The target is cystathionine beta-lyase from Vibrio, in a sequence that may represent just one domain of the protein. The site is almost entirely helical and combines a hydrophobic patch of leucine, isoleucine and phenylalanine with several charged side chains. The binder is a 118-residue nanobody, numbered sequentially along its chain rather than by an antibody scheme.

Target sequence: MGRNWIFAEQKGREMRLDAEANAFKDSAPVAVTPPFFSHDATLQSYFNKGWKSVSLCEIRLHIGLTHIDEEQDLLSKIRRFRECLSQSLR

Starting nanobody: QVQLVETGGGLVQPGGSLKLSCAASGSISSFDFTGWYRQAPGKQRELVATMDFRGNTASEDSVKGRFTISRDNAKNTVYLQMNSLKPEDTAVYYCNALNIRDGLSDYWGQGTQVTVSS

The predicted pose of the binder on its target:
């Protein structure tokens, strides 16, 4: 039954990125504690793993994509993403 | 996993034109960025032109007005039309596809040599 565990982990990552994007837009803090997902303790554990696994670089990239503005900004955005990816790969 | 293959490089005289093709083994229309980079001997790889998933494009100042990026989604192919070529454009040109929204994926081709010389 690894598919349920994979799904829960992926949901954890997705919800973390959504929370960070909303917090950025609203200038609000992101809760440290992962939210409730499942009554199944194993599924909740995989969800929590996903939530905690999101890196700062991934958060910055996600926020940058959800706030892509004008065409003239495109070169600057991709360069910043490249810089972040280079540091993350280390 | 997506594979990228560049074709269309070669030797051309100054003022000439070339059109590079980057064939992808899968759909590239959903990728957040596709683009062309180049690397001349002894220099760092630099961005030349890019296209986002909405179809917006941008080009580096040194090639603006001379190079045009385009995409054919039905063929899973990205193009770089290079006009008014100069010796300074001599480099290995690399295709890149970057996806962030559907999971972090950063694919590069093997490159194609472009040489502008009389």
């Amino acid at each position: 039954m690894g598919r349920n565990w994979i799904f829960a982990e992926q949901k954890g990552r997705e919800m973390r990125l959504d929370a960070e994007a909303n917090a950025f837009k609203d200038s609000a803090p992101v809760a440290v504690t992962p939210p409730f997902f499942s009554h199944d303790a194993t599924l909740q554990s995989y969800f929590n793993k996903g939530w905690k696994s999101v890196s700062l670089c991934e958060i910055r990239l996600h926020i940058g994509l959800t706030h892509i503005d004008e065409e003239q900004d495109l070169l600057s955005k991709i360069r910043r993403f490249r810089e972040c990816l280079s540091q993350s790969l280390r | 996993q997506v594979q990228l293959v560049e074709t269309g490089g070669g030797l051309v005289q100054p003022g000439g034109s070339l059109k590079l093709s980057c064939a992808a083994s899968g759909s590239i229309s959903s990728f957040d960025f596709t683009g062309w980079y180049r690397q001349a001997p002894g220099k760092q790889r630099e961005l030349v032109a890019t296209m986002d998933f909405r179809g917006n494009t941008a080009s580096e100042d040194s090639v603006k007005g001379r190079f045009t990026i385009s995409r054919d989604n039905a063929k899973n192919t990205v193009y770089l039309q290079m006009n008014s070529l100069k010796p300074e454009d001599t480099a290995v040109y690399y295709c890149n596809a970057l996806n962030i929204r559907d999971g972090l994926s950063d694919y590069w081709g093997q490159g194609t040599q472009v040489t502008v010389s009389s």

Every structure and every effect on binding described here is predicted by computer, not measured. Each variant is compared with the parent, meaning the best design up to that point.

What does Ile100Met do in the binder's CDR3, where isoleucine rests against target Leu61, Leu65 and Phe81?

Result: The score is essentially unchanged, and the parent stays. Methionine keeps target Leu61 and Phe81 and exchanges Leu65 for Leu17, Glu58 and His62, while binder Glu60 loses its salt bridge to target Arg79. Either hydrophobic side chain seems to suit this spot.

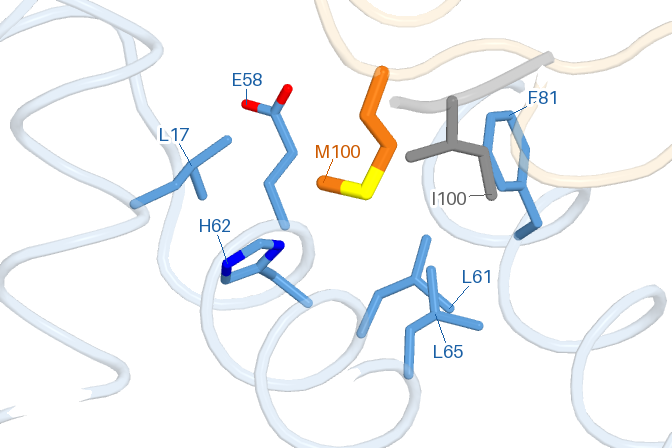
Ile100Met is shown near target Leu61, Leu65 and Phe81, with the old side chain gray, the new one orange and target residues blue. Here and below, any dashes link polar atoms that lie close in one sampled model; the text follows the consensus of the predictions, so the two can differ.

Binder Asn96, in CDR3, hydrogen bonds to target Arg82. What follows from Asn96Asp?

Result: There is no clear predicted gain or loss. The hydrogen bond becomes a salt bridge, but the added charge may cost as much to strip of water as it earns by pairing.

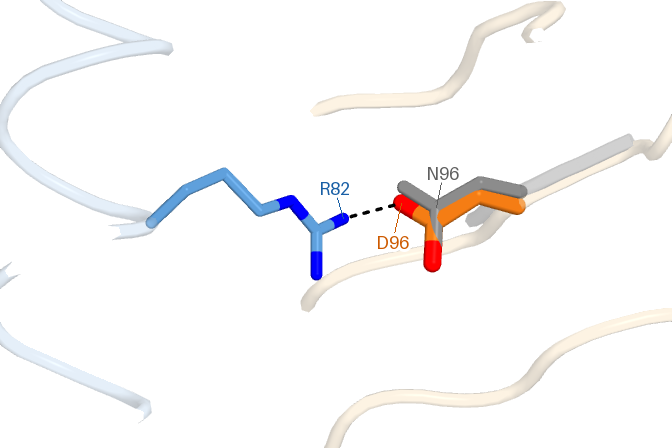
Asn96Asp is shown with target Arg82.

How does Leu98Ile fare, given that this CDR3 leucine touches target Leu85?

Result: The variant is level with the parent. Isoleucine lies against target Phe81 instead, and the backbone of binder Ile100 gains a hydrogen bond to target Arg13. One hydrophobic contact apparently substitutes for another.

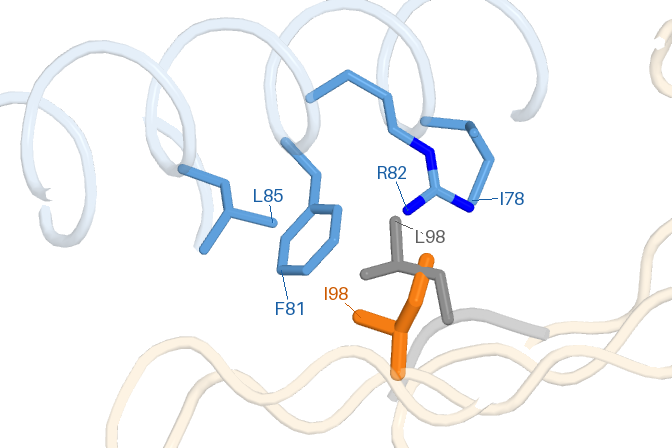
Leu98Ile is shown among target Ile78, Phe81, Arg82 and Leu85.

Binder Asp106, in CDR3, forms a salt bridge with target Arg82. What is the effect of Asp106Lys?

Result: The replacement is predicted to destabilize the complex and is not kept. The model finds no reliable binding arrangement. Lysine cannot preserve the salt bridge, and its positive charge probably repels the arginine.

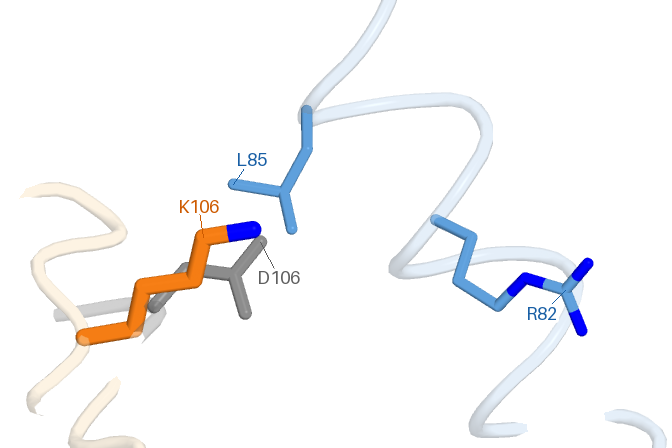
Asp106Lys is shown with target Arg82 and Leu85.

What about Arg101Val + Asp106Glu in CDR3, where the arginine leans on target Leu65 and the aspartate pairs with target Arg82?

Result: The model rates this variant about as likely to bind as the parent. Valine touches target Glu14, and its backbone hydrogen bonds to target Arg13. Glutamate keeps the salt bridge and reaches target Leu85, though binder Asn96 and Glu60 lose their polar contacts. Retaining a negative charge at 106 may be why the pair is tolerated.

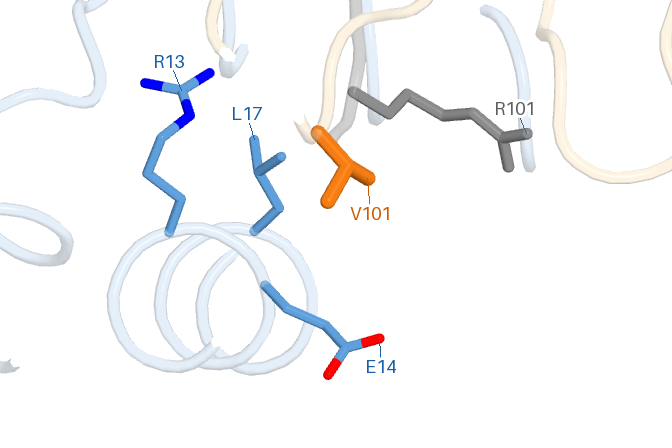
Arg101Val is shown near target Arg13, Glu14 and Leu17, with the old binder laid onto the new pose.

In CDR1, binder Phe33 spans target Leu65, Leu74, Ile78 and Phe81. What happens with Phe33Val?

Result: This is a predicted gain, and the variant becomes the parent. Valine touches only target Leu65 and Ile78, and a few neighboring contacts disappear. However, binder Leu47 now reaches target Ile78, binder Asp52 meets target Leu74, and binder Arg54 hydrogen bonds to the backbone of target Leu65. A smaller hydrophobic side chain plausibly lets the surrounding surface settle against the helices.

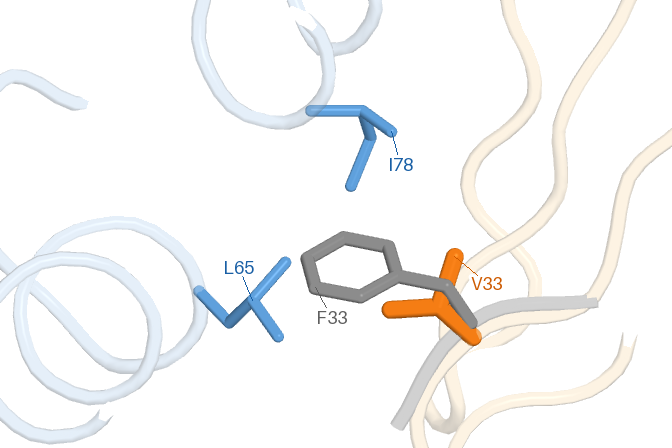
Phe33Val is shown with target Leu65 and Ile78, with the old binder laid onto the new pose.

In this parent, binder Leu98 sits against target Phe81. How does Leu98Phe compare?

Result: The score hardly moves, so leucine stays. The ring contacts target Leu61, Ile78, Phe81 and Arg82. This position appears to accept hydrophobic side chains of several shapes without rewarding a wider footprint.

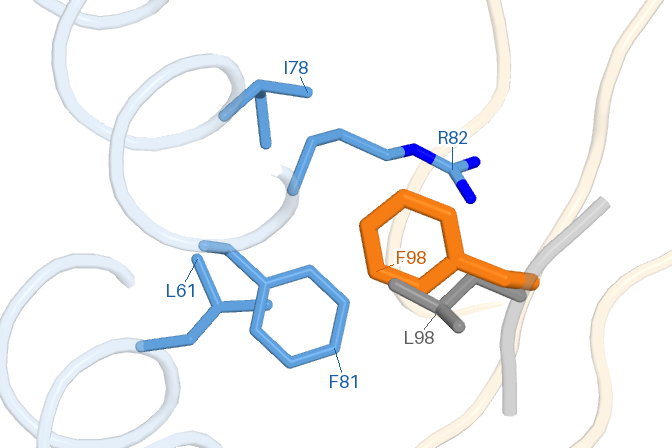
Leu98Phe is shown among target Leu61, Ile78, Phe81 and Arg82.

What comes of Asp52Asn in CDR2, where the aspartate lies against target Leu74?

Result: Predicted stability is much the same. Asparagine keeps that contact. Binder Asp61 gains a hydrogen bond to target Gln72, while binder Arg54 loses its bond to the target backbone. Removing the charge at 52 seems insufficient by itself to matter.

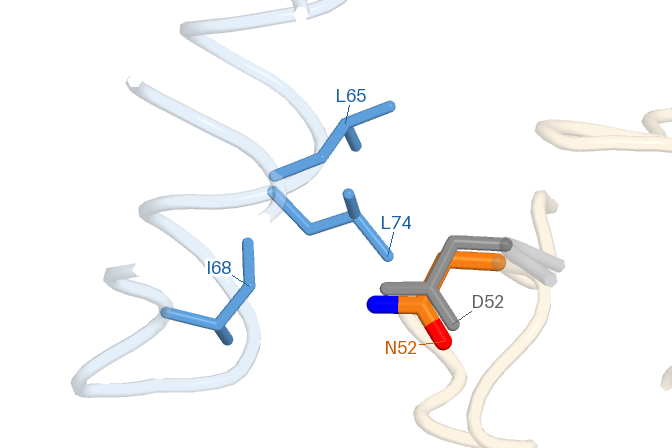
Asp52Asn is shown with target Leu65, Ile68 and Leu74.

Binder Asn56, also in CDR2, only grazes target Leu74. What does Asn56Gln change?

Result: The variant ties with the parent by the score. Glutamine makes equally little contact, which suggests that the position lies at the margin of the interface.

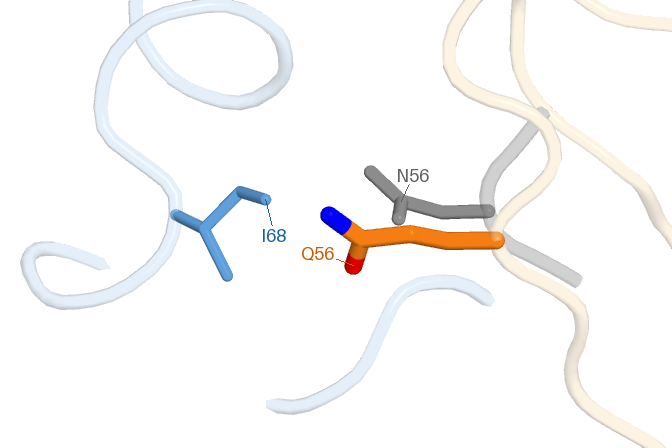
Asn56Gln is shown with target Ile68.

What does Val33Tyr + Met51Leu bring, when the CDR1 valine contacts target Leu65 and Ile78 and the CDR2 methionine just brushes target Leu74?

Result: The predicted loss is large, and the pair is dropped. No dependable pose emerges. Tyrosine is the likelier cause, since it restores bulk where valine outperforms phenylalanine and brings a hydroxyl to a hydrophobic patch. Neither replacement is tested alone, however, so Met51Leu may contribute.

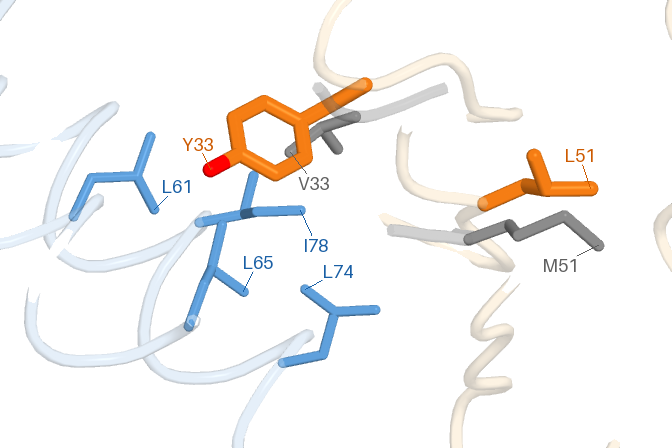
Val33Tyr + Met51Leu is shown near target Leu61, Leu65, Leu74 and Ile78.

How does Asn56Met fare at the CDR2 position that skims target Leu74?

Result: The predicted effect is neutral. Methionine also scarcely meets the target, so its hydrophobic side chain probably finds little to bury itself against.

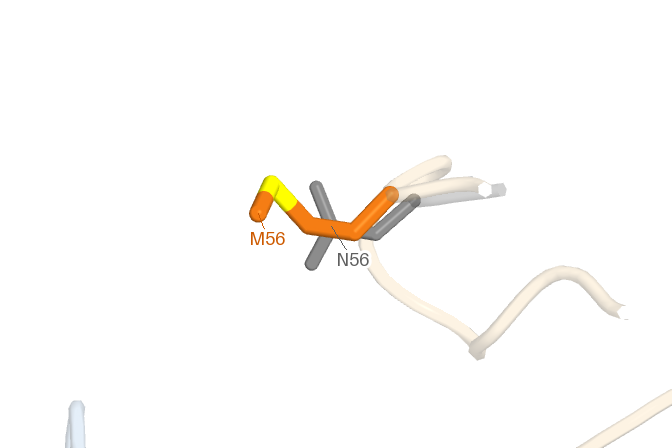
Asn56Met is shown with no target residue close enough to be drawn.

Binder Gly103, in CDR3, makes only glancing contact with target Arg13. What follows from Gly103Glu?

Result: The variant is superior by the score and is adopted as the parent. Glutamate still hardly touches the arginine, although neighboring binder Asp102 now meets target Gln10. The contacts explain little here. Longer-range attraction to the arginine or a less flexible loop are both possible reasons.

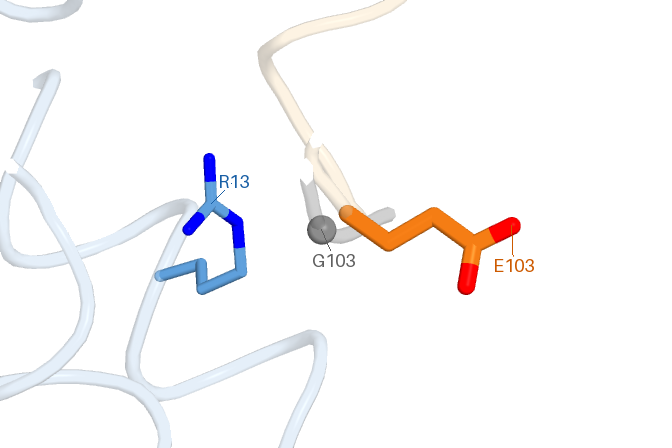
Gly103Glu is shown with target Arg13.

What about Asp52Thr + Asp102Ser, where the CDR2 aspartate touches target Leu74 and the CDR3 aspartate touches target Gln10?

Result: The pair is predicted to stabilize the complex, and both replacements carry forward. Each new residue keeps its partner. Binder Thr50 gains contact with target Ile78, while binder Phe53 leaves target Leu65. Threonine's methyl group may suit the leucine, and serine may ease repulsion near target Glu14, but the credit cannot be divided between them.

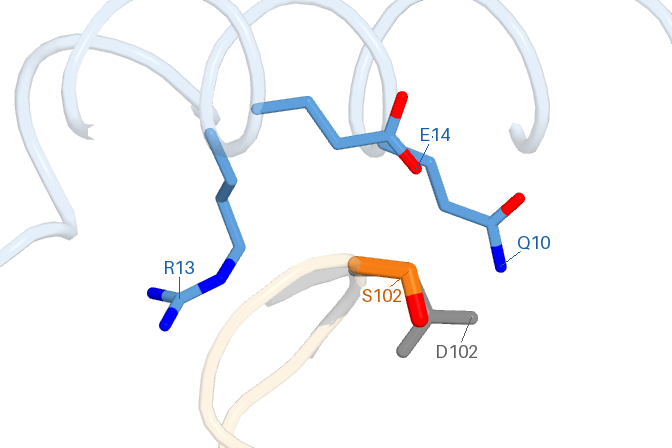
Asp102Ser is shown with target Gln10, Arg13 and Glu14.

Binder Thr34, in CDR1, has no consistent target contact, and binder Arg101 now forms a salt bridge with target Asp18. What is the effect of Thr34Val + Arg101Leu?

Result: By the model, binding is about as likely as before, and the parent stands. Valine makes no steady contact either, while leucine settles against target Glu14 and Leu17. That packing may compensate for the missing salt bridge.

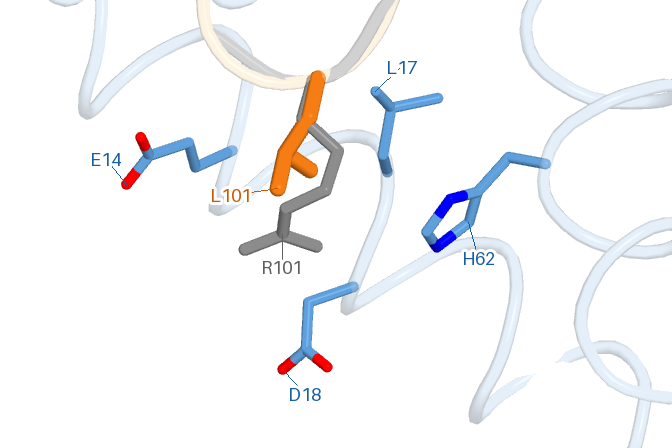
Arg101Leu is shown among target Glu14, Leu17, Asp18 and His62.

What happens with Asp32Asn + Leu98Asp, given that the CDR1 aspartate grazes target Leu65 and the CDR3 leucine rests on target Phe81?

Result: The variant is far inferior by the score and is set aside. Asparagine remains marginal. The new aspartate forms a salt bridge with target Arg82 but gives up Phe81, and binder Thr50 loses target Ile78. Bringing a charge into the hydrophobic patch is a plausible cost, though this pair cannot isolate it.

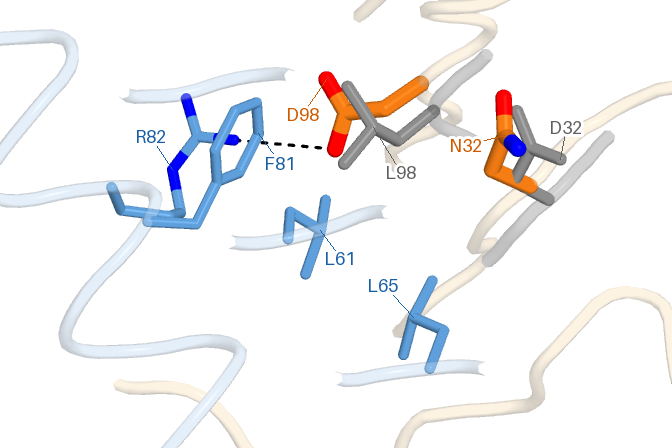
Asp32Asn + Leu98Asp is shown near target Leu61, Leu65, Phe81 and Arg82.

What does Leu98Asp do on its own, replacing the binder leucine that contacts target Phe81?

Result: It is a predicted loss, smaller than that of the pair, and leucine stays. Aspartate touches target Phe81 and pairs with target Arg82, but binder Thr50 again loses target Ile78. The salt bridge probably fails to repay the partial burial of a charge. The comparison also suggests that Asp32Asn deepens the loss when the two are combined.

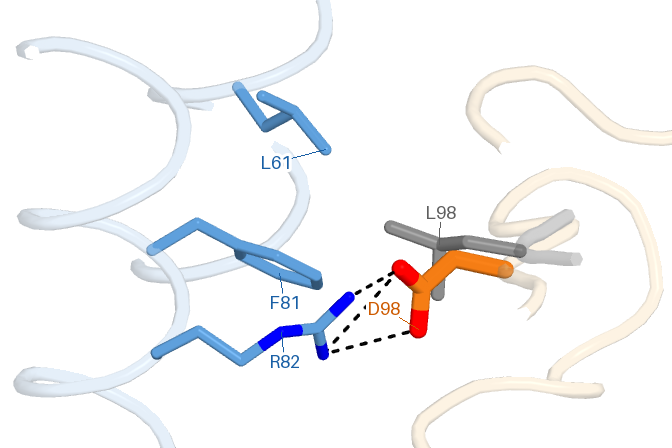
Leu98Asp is shown with target Leu61, Phe81 and Arg82.

In the current parent, binder Asn56 lies against target Ile68, a loop residue. How does Asn56Gln fare in this setting?

Result: The score shows no real difference. Glutamine keeps the contact, while binder Ile100 loses touch with target Glu58. Side-chain length at 56 again seems unimportant.

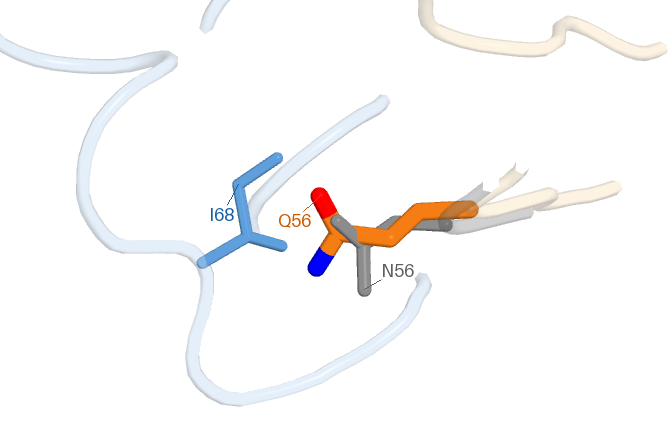
Asn56Gln is shown beside target Ile68.

Binder Leu104, in CDR3, contacts target Glu58. What comes of Leu104Trp?

Result: The variant is less likely to bind, by the model, and is not kept. Tryptophan retains target Glu58 and adds Phe81 and Leu85, but binder Ile100 loses its own contact with target Phe81. The large ring may displace a neighbor that fits better.

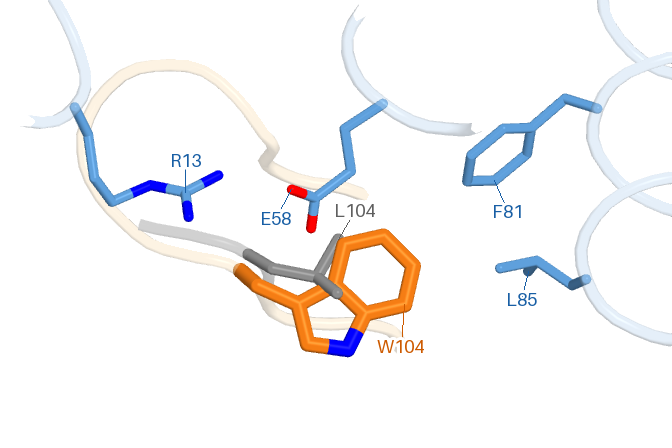
Leu104Trp is shown among target Arg13, Glu58, Phe81 and Leu85.

What does Ala58Arg do in CDR2, where alanine sits against target Glu71, Leu74 and Leu75?

Result: It is inferior by the score, so alanine stays. Arginine keeps all three contacts and hydrogen bonds to the backbone of target Glu71, while binder Ile100 loses target Glu58. A long, charged side chain beside two leucines may cost more than the new bond returns.

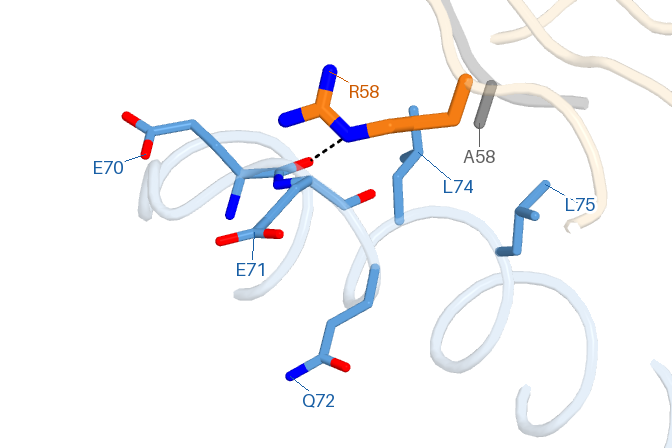
Ala58Arg is shown with target Glu71, Gln72, Leu74 and Leu75.

The best design overall carries Phe33Val + Asp52Thr + Asp102Ser + Gly103Glu. It is far superior to the starting nanobody by the score, and its interface is modelled with confidence.

Final nanobody: QVQLVETGGGLVQPGGSLKLSCAASGSISSFDVTGWYRQAPGKQRELVATMTFRGNTASEDSVKGRFTISRDNAKNTVYLQMNSLKPEDTAVYYCNALNIRSELSDYWGQGTQVTVSS

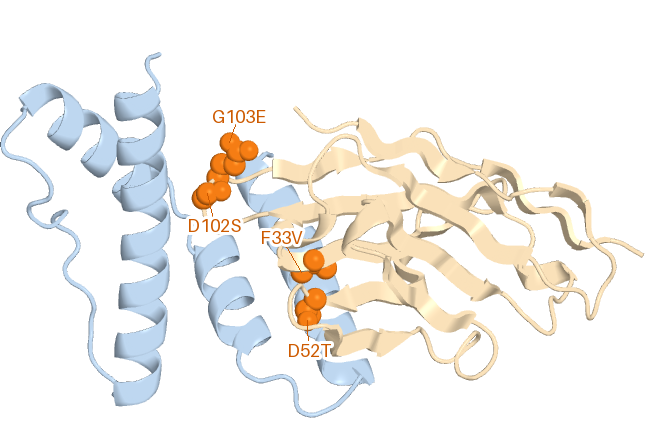
The whole final complex is shown with the target pale blue, the binder pale orange and the side chains that differ from the start as orange spheres.

What, then, does this target want from a binder?

The predictions favor modestly sized side chains over the hydrophobic patch. Binder Val33, Leu47, Thr50, Thr52 and Ala58 together cover target Leu65, Leu74, Leu75 and Ile78, while binder Leu98 and Ile100 meet target Phe81. Valine is preferred to phenylalanine at 33. Position 98 accepts leucine, isoleucine or phenylalanine, and position 100 accepts isoleucine or methionine.

Around the patch, the modelled interface is polar. Target Arg82 is held by binder Tyr37, Asn96 and Asp106, and an acidic side chain appears to suit 106. Framework residues Asp61 and Lys64 of the binder pair with target Gln72 and Glu71, respectively. Glutamate is favored over glycine at binder position 103, and Thr52 and Ser102 are supported as a pair. Positions 56 and 101 look tolerant, although 101 is only varied alongside other replacements.

The predictions argue against lysine at binder position 106, aspartate at 98, tryptophan at 104, arginine at 58, and the combination Val33Tyr + Met51Leu. Extra contacts or a new salt bridge are no guarantee of a predicted gain. What the model seems to favor is a compact fit on the hydrophobic patch, with charges kept to its edges.